Mutations in an antibody Fv against a Micromonosporaceae anti-sigma factor antagonist

Target, an anti-sigma factor antagonist from Micromonosporaceae: MTLSITTSTLANGAIEVSPRGEIDVENAYEIREAVGAQLADASPVRIELNMQHVTFIDSVGISALVAAFQLAGVSGVKLVVTRPSRFAHRQLWVTGLLGLFGNPQPHEEAVTTA

Starting Fv, with heavy (H:) and light (L:) chains each numbered sequentially: VH: QVQLQESGPGLVKPSETLSLTCTVSGFSDDLINIHWVRQAPGKGLEWLGVIFSGGLTVYNTPFTSRLTISVDTSKNQFSLKLSSVTAADTAVYYCARTEEGALDHWGQGTLVTVSS VL: EIVLTQSPDFQSVTPKEKVTITCRASQSIRKNLHWYQQKPDQSPKLLIKHASTLHSGIPSRFSGSGSGTDFTLTINSLEAEDAATYYCQQNYNIQLTFGQGTKLEIK

Structure prediction before any mutation:
């Protein structure tokens, strides 16, 4: 399935990068490229990776998140995850990476709907 | 063409620290993920952990208190330290590199024996 | 944790025959499964990635299939050099795990 990524500037000056769909070997590079583009075009003080619409992520996707975090760090920019879907939160929790990405709370709306 | 080679002492005493080095040579990009995998004699493969190019590590859960993986980027040299070893840690230790989620480059392995 | 269980543990087979080895995951791992061959005193060698994609340089007699929880490695006309132990491995998350291995011997 396809992955789509939207980018917006938040009121506090942060850049929000919002992937939607499934992150796997076929498209994980797009996350790194989207973050890299924001670093090259602006000097944001922070990047927020909003993962509320991520329905799947595997080890290749997690590695891309780490690569994006490290790329931002070279420029002195903090990258955090916000509002992760229940699935994305579990994948970060299992890997021990929640602390790296700012200890985000899971997006509750996706969990409570039947 | 990427080549990996493990090295270190072949014998370690119980309760001491096992220390190994993986040297990476050949063509390589700046984003190197190095995994450590071990295999006890006659047994299967056991994943120990991974280090990302920036030094961030993820360890197999039962090893988090004893395992340290590190990198010296100036030498393309990766280290594994496993503390408080017992006979159960006797194994061939491999370093390996992944591309696209599969471990497609492996070192030759080095046997470490834990014995008094 | 994601447990991979291979079957059989051991098989003695005749050259030129078809051999199948299975790997069962304790939960769905989609197609995040890879197969390795390890000959005695050698490092593991990647055979199949992503359940069914043949790795570069691997003979076409090797093939893989499956998704979800049930996966199969097939060798379609066994060669003597295929005597080895075979492992499956998942990357559904960063905590990688391997199956226990299947040893093939050739008669």
């Amino acid at each position: 399935m396809t992955l789509s990524i939207t980018t917006s500037t938040l009121a506090n000056g942060a850049i929000e990068v919002s992937p939607r769909g499934e992150i796997d070997v076929e498209n994980a590079y797009e996350i790194r490229e989207a973050v890299g583009a924001q670093l090259a075009d602006a000097s944001p003080v922070r990047i927020e990776l909003n993962m509320q619409h991520v329905t799947f992520i595997d080890s290749v996707g997690i590695s891309a998140l780490v690569a994006a975090f490290q790329l931002a760090g070279v420029s002195g920019v903090k990258l955090v995850v916000t509002r992760p879907s229940r699935f994305a939160h579990r994948q970060l929790w299992v890997t021990g990476l929640l602390g790296l990405f700012g200890n985000p709370q899971p997006h509750e709306e996706a969990v409570t709907t039947a | 063409q990427v080549q990996l080679q493990e090295s270190g002492p072949g014998l370690v005493k119980p309760s001491e620290t096992l220390s190994l080095t993986c040297t990476v040579s050949g063509f390589s990009d700046d984003l190197i993920n190095i995994h450590w995998v071990r295999q006890a004699p006659g047994k299967g493969l056991e994943w120990l952990g991974v280090i990302f190019s920036g030094g961030l590590t993820v360890y197999n859960t039962p090893f988090t208190s004893r395992l340290t993986i590190s990198v010296d980027t100036s030498k393309n040299q990766f280290s594994l330290k496993l503390s408080s070893v017992t006979a159960a840690d006797t194994a061939v230790y491999y370093c390996a590199r992944t591309e696209e989620g599969a471990l497609d480059h492996w070192g030759q392995g080095t046997l470490v024996t834990v014995s008094s | 944790e994601i447990v991979l269980t291979q079957s059989p543990d051991f098989q003695s087979v005749t050259p030129k025959e078809k051999v199948t080895i299975t790997c069962r995951a304790s939960q769905s791992i989609r197609k995040n499964l890879h197969w390795y061959q390890q000959k005695p005193d050698q490092s593991p060698k990647l055979l199949i990635k992503h359940a069914s994609t043949l790795h570069s340089g691997i003979p076409s007699r090797f093939s893989g299939s499956g998704s979800g929880t049930d996966f199969t490695l097939t060798i379609n006309s066994l060669e003597a050099e295929d005597a080895a132990t075979y492992y499956c491995q998942q990357n559904y998350n960063i905590q990688l795990t391997f199956g226990q291995g299947t040893k093939l011997e050739i008669k």

All structures and binding outcomes here were predicted by computation; none was measured.

1. The H:A102G variant showed much weaker predicted binding than the starting Fv, which remained the working design. H:A102, in CDR-H3, had no steady contact with the target, yet with glycine there the complex could not be modelled reliably. Contacts do not explain this, though glycine may have made the loop too flexible.

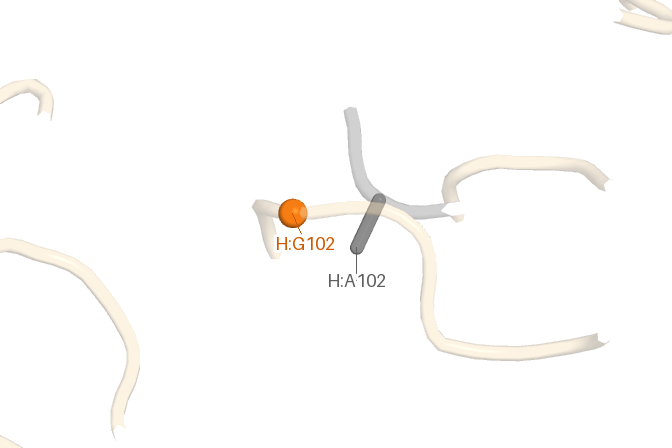
H:A102G, with no target residue near enough to draw; close-ups show the old side chain in gray, the new in orange and target residues in blue. Only one of the repeated predictions is pictured each time, with dashes for its possible hydrogen bonds; the text follows the consensus of the predictions, so the two can differ.

2. The predicted effect of L:R30F on binding was strongly unfavorable. In CDR-L1, L:R30 had formed a salt bridge with target E22 and rested against target F56. Phenylalanine could in principle pair with that ring but cannot replace the charge, which may be why no convincing binding mode emerged.

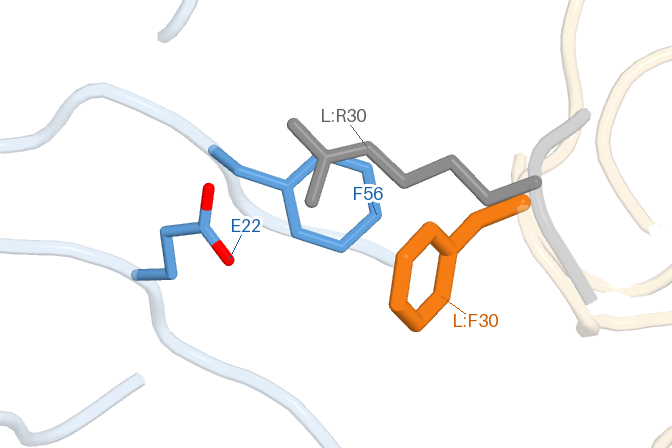
L:R30F laid onto the earlier design's pose, with target E22 and F56.

3. H:G101E probably cost a great deal of affinity, according to the prediction. This CDR-H3 glycine had only grazed target V60, and the variant could not be placed on the target with confidence. A long, charged side chain may fit poorly so near a hydrophobic residue.

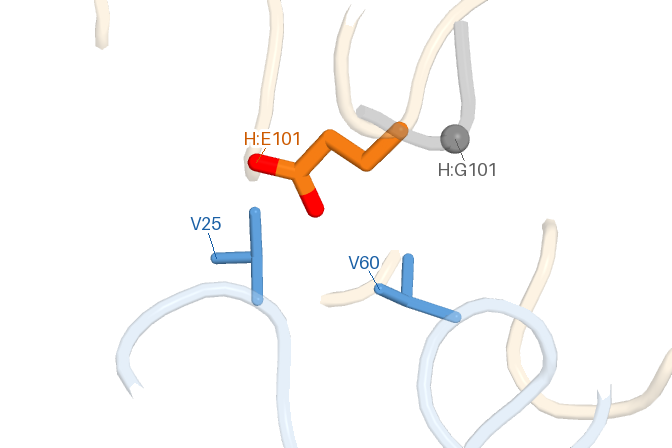
H:G101E with target V25 and V60.

4. Carrying H:E100V, the modelled complex appeared less stable than the working design. The CDR-H3 glutamate had lain against target V25. With valine, the Fv adopted a different pose, in which the new residue met target S43, P44 and V77 and made a backbone-to-backbone hydrogen bond with S75. A hydrophobic side chain might seem a natural partner for V25, but this one did not preserve the contact.

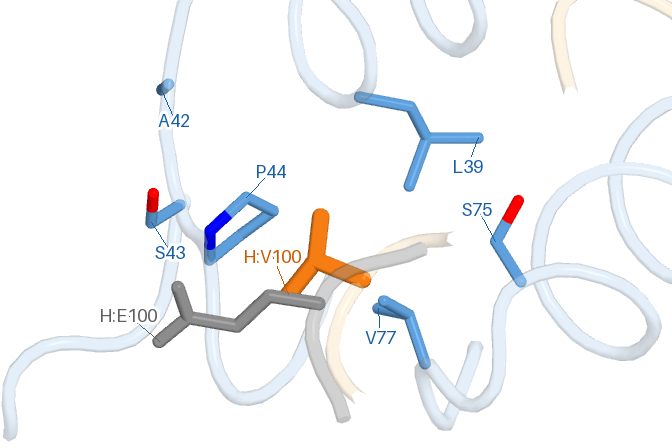
H:E100V, with the old binder laid onto the new pose beside target L39, A42, S43, P44, S75 and V77.

5. For H:V58Y, the computed call was greatly weakened binding. In CDR-H2, H:V58 had nestled against target T95 and L97, whereas tyrosine left the Fv without a well-defined pose. The aromatic ring was probably too large for a spot that suited a compact aliphatic group.

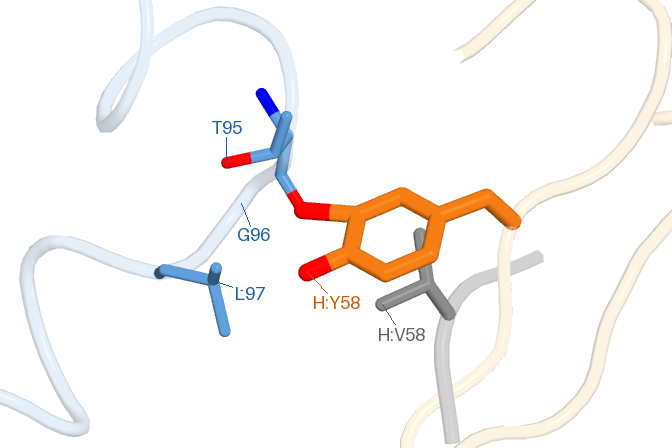
H:V58Y with target T95, G96 and L97.

6. The L:I94L variant showed improved predicted binding and became the working design. Both residues sat against target S59 and T95 from CDR-L3, so the contacts alone do not account for the gain. Leucine is the same size as isoleucine but branches farther from the backbone, which may have eased the fit.

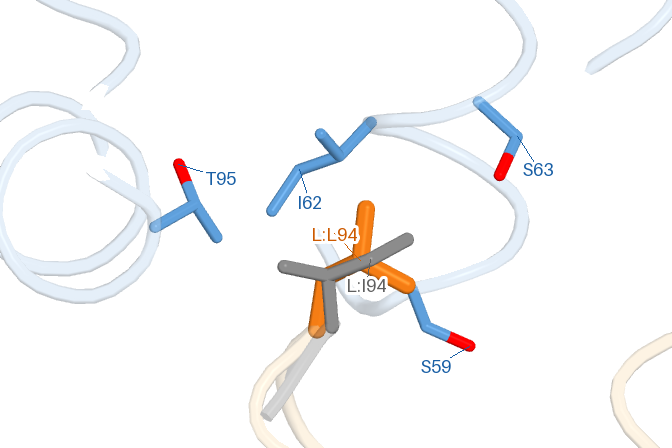
L:I94L with target S59, I62, S63 and T95.

7. H:E100I had a strongly unfavorable effect on computed binding. Where glutamate had packed against target V25, isoleucine only brushed it. As with valine, extra hydrophobicity brought no better contact, perhaps because a side chain branched next to the backbone sits badly in this part of CDR-H3.

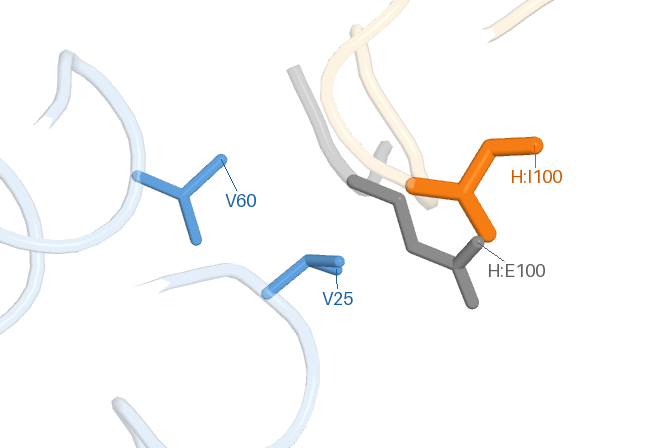
H:E100I with target V25 and V60.

8. The prediction for H:L31E pointed to a gain in affinity, and the mutation was carried forward alongside L:I94L. The CDR-H1 leucine had made only glancing contact with target R32 and A67. Glutamate packed against both and formed a salt bridge with R32. Giving that positive charge a partner is the likely source of the gain.

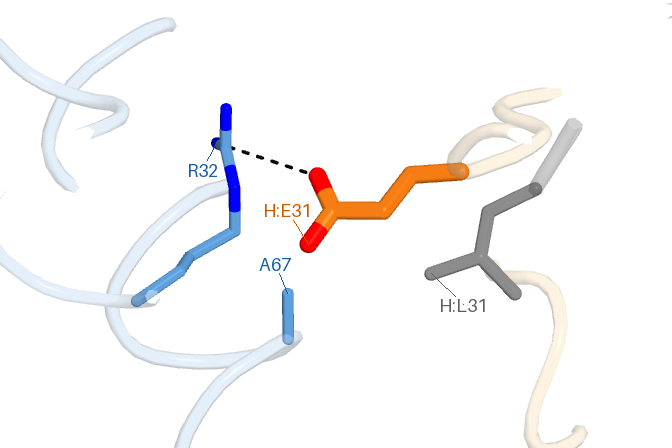
H:L31E with target R32 and A67.

9. With H:E100Q, the predicted complex appeared far less stable than the working design. Glutamate had contacted target V25, while the glutamine variant yielded no trustworthy pose. Glutamine keeps roughly the same shape without the charge, but H:E100 had no salt bridge to the target to lose, so the contacts leave the result unexplained.

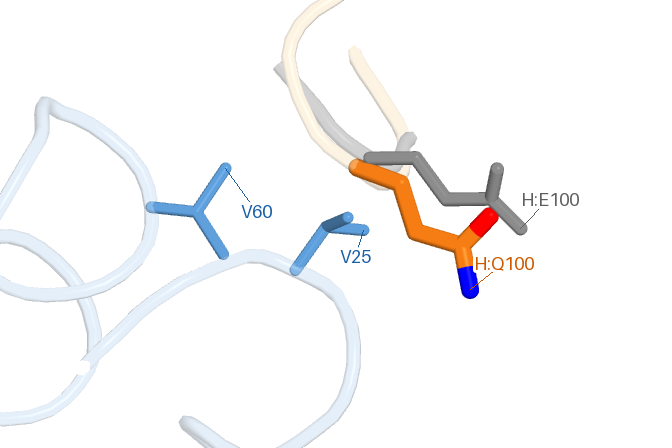
H:E100Q laid onto the earlier design's pose, with target V25 and V60.

10. For L:R30E, binding was computed to be much weaker. The arginine had engaged target E22 and F56, and reversing its charge gave no dependable model of the complex. Glutamate would be expected to repel E22. Together with L:R30F, this suggests that the positive charge matters here.

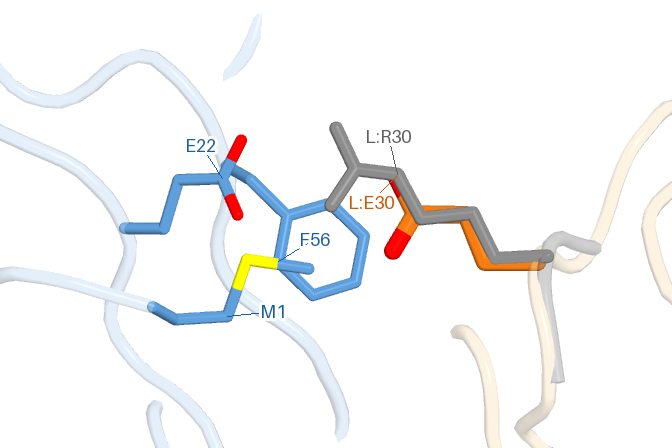
L:R30E laid onto the earlier design's pose, with target M1, E22 and F56.

11. The H:G55D variant showed essentially unchanged predicted binding and was not kept. The CDR-H2 glycine had lightly touched target Q70, and aspartate found no steady partner. Also lost were the H:E31 salt bridge to target R32, the H:G54 backbone hydrogen bond to target Q70 and the packing that L:L94 had by then against target I62. The contacts do not reveal why these losses cost so little.

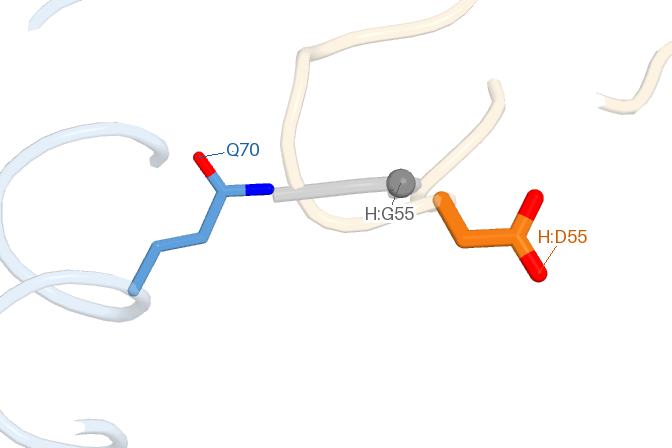
H:G55D with target Q70.

12. The computed effect of H:T98D on binding was favorable, and it joined the working design. Neither threonine nor aspartate at this CDR-H3 position made steady contact with the target. The benefit was presumably indirect, perhaps through the loop's shape or charge.

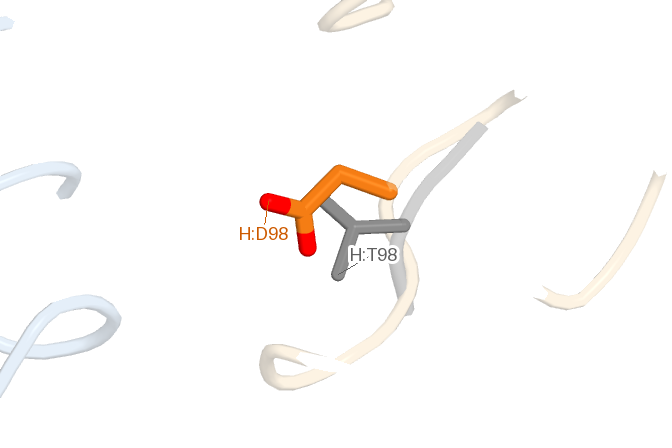
H:T98D, with no target residue near enough to draw.

13. H:E100Q, tried again with H:D98 present, made no real difference to predicted affinity, and glutamate was retained. Glutamine lay against target V25 just as glutamate had. Only H:T98D separated this from variant 9, so the nearby aspartate may have made the charge of H:E100 dispensable.

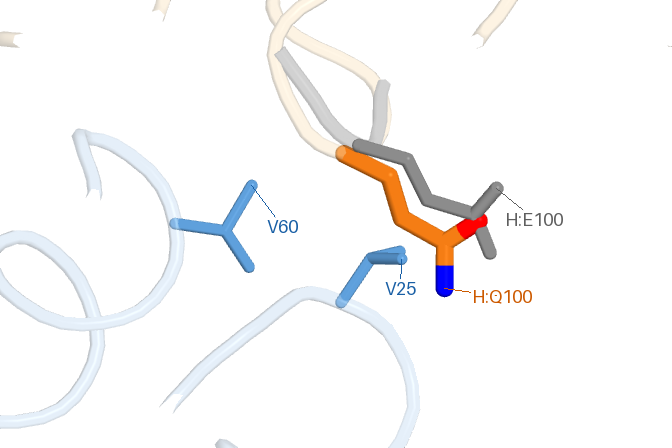
H:E100Q with target V25 and V60.

14. Carrying H:V58W, the modelled complex appeared far less stable than the working design. Valine had packed against target T95 and L97; tryptophan hydrogen-bonded to the T95 backbone and lay against G96 and L97. The backbone hydrogen bond to target Q70 moved from H:G54 to H:G55. L:N91 and L:Y92 gained packing against target S59 and Q91, respectively, while L:L94 lost target S59 and L:Q95 lost target V94. As with tyrosine, the ring was probably too bulky, here shifting the wider interface despite making new contacts.

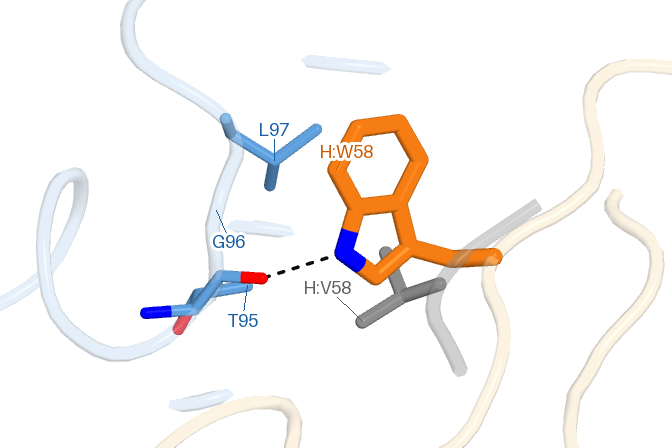
H:V58W with target T95, G96 and L97.

15. For L:N91D, the computed call was roughly unchanged binding, and asparagine stayed. Aspartate kept this CDR-L3 position's backbone and side-chain hydrogen bonds to target S59 and added packing against it. It also brought a negative charge close to target D58, which may have offset any benefit.

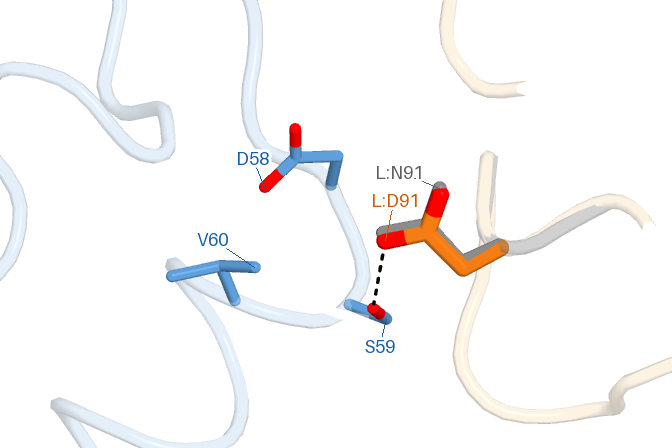
L:N91D with target D58, S59 and V60.

16. The L:Y92W variant showed about the same predicted binding and was not adopted. Like tyrosine, tryptophan in CDR-L3 packed against target F56 and F87 and hydrogen-bonded through its backbone to target Q91. This aromatic patch seemed to accept either ring.

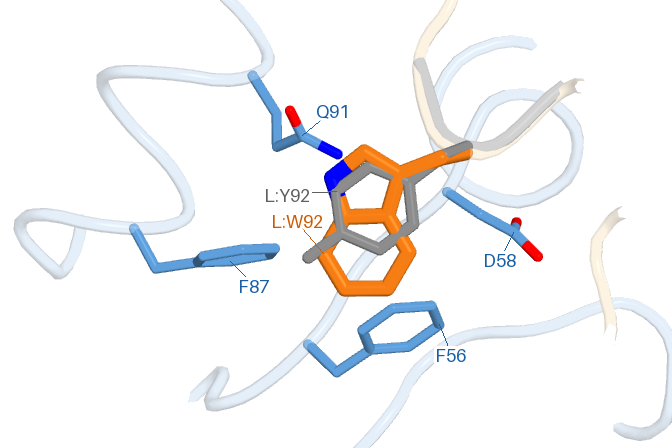
L:Y92W with target F56, D58, F87 and Q91.

The best design combined L:I94L/H:L31E/H:T98D. It was predicted to bind far better than the starting Fv, and its interface was modelled with confidence.

Final sequence: VH: QVQLQESGPGLVKPSETLSLTCTVSGFSDDEINIHWVRQAPGKGLEWLGVIFSGGLTVYNTPFTSRLTISVDTSKNQFSLKLSSVTAADTAVYYCARDEEGALDHWGQGTLVTVSS VL: EIVLTQSPDFQSVTPKEKVTITCRASQSIRKNLHWYQQKPDQSPKLLIKHASTLHSGIPSRFSGSGSGTDFTLTINSLEAEDAATYYCQQNYNLQLTFGQGTKLEIK

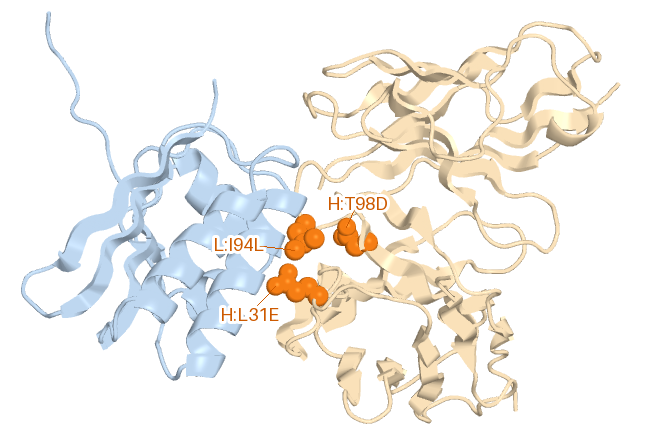
The whole final complex, with the target in pale blue, the binder in pale orange and side chains that differ from the start as orange spheres.

Against this target, the predictions favor charged partners for two residues: arginine at L:30 for target E22 and glutamate at H:31 for target R32, although the latter salt bridge was once lost at little cost. Polar contacts run from L:N32 to target D58, from L:N91 (or aspartate) to target S59, and from the CDR-H2 backbone to target Q70.

For packing, they favor leucine at L:94 against target S59, I62 and T95, an aromatic ring at L:92 against target F56 and F87, and a compact valine at H:58 against target T95 and L97. Other contacts were never varied: H:F52 and H:L56 around target V66, L:H50 at target V25, and L:N93 and L:Q95 at target V94. In CDR-H3, the predictions favor aspartate at H:98 and glutamate at H:100 beside target V25, with glutamine tolerated only once H:D98 was present.

They disfavor large aromatics at H:58, valine or isoleucine at H:100, glutamate at H:101, glycine at H:102 and loss of the positive charge at L:30.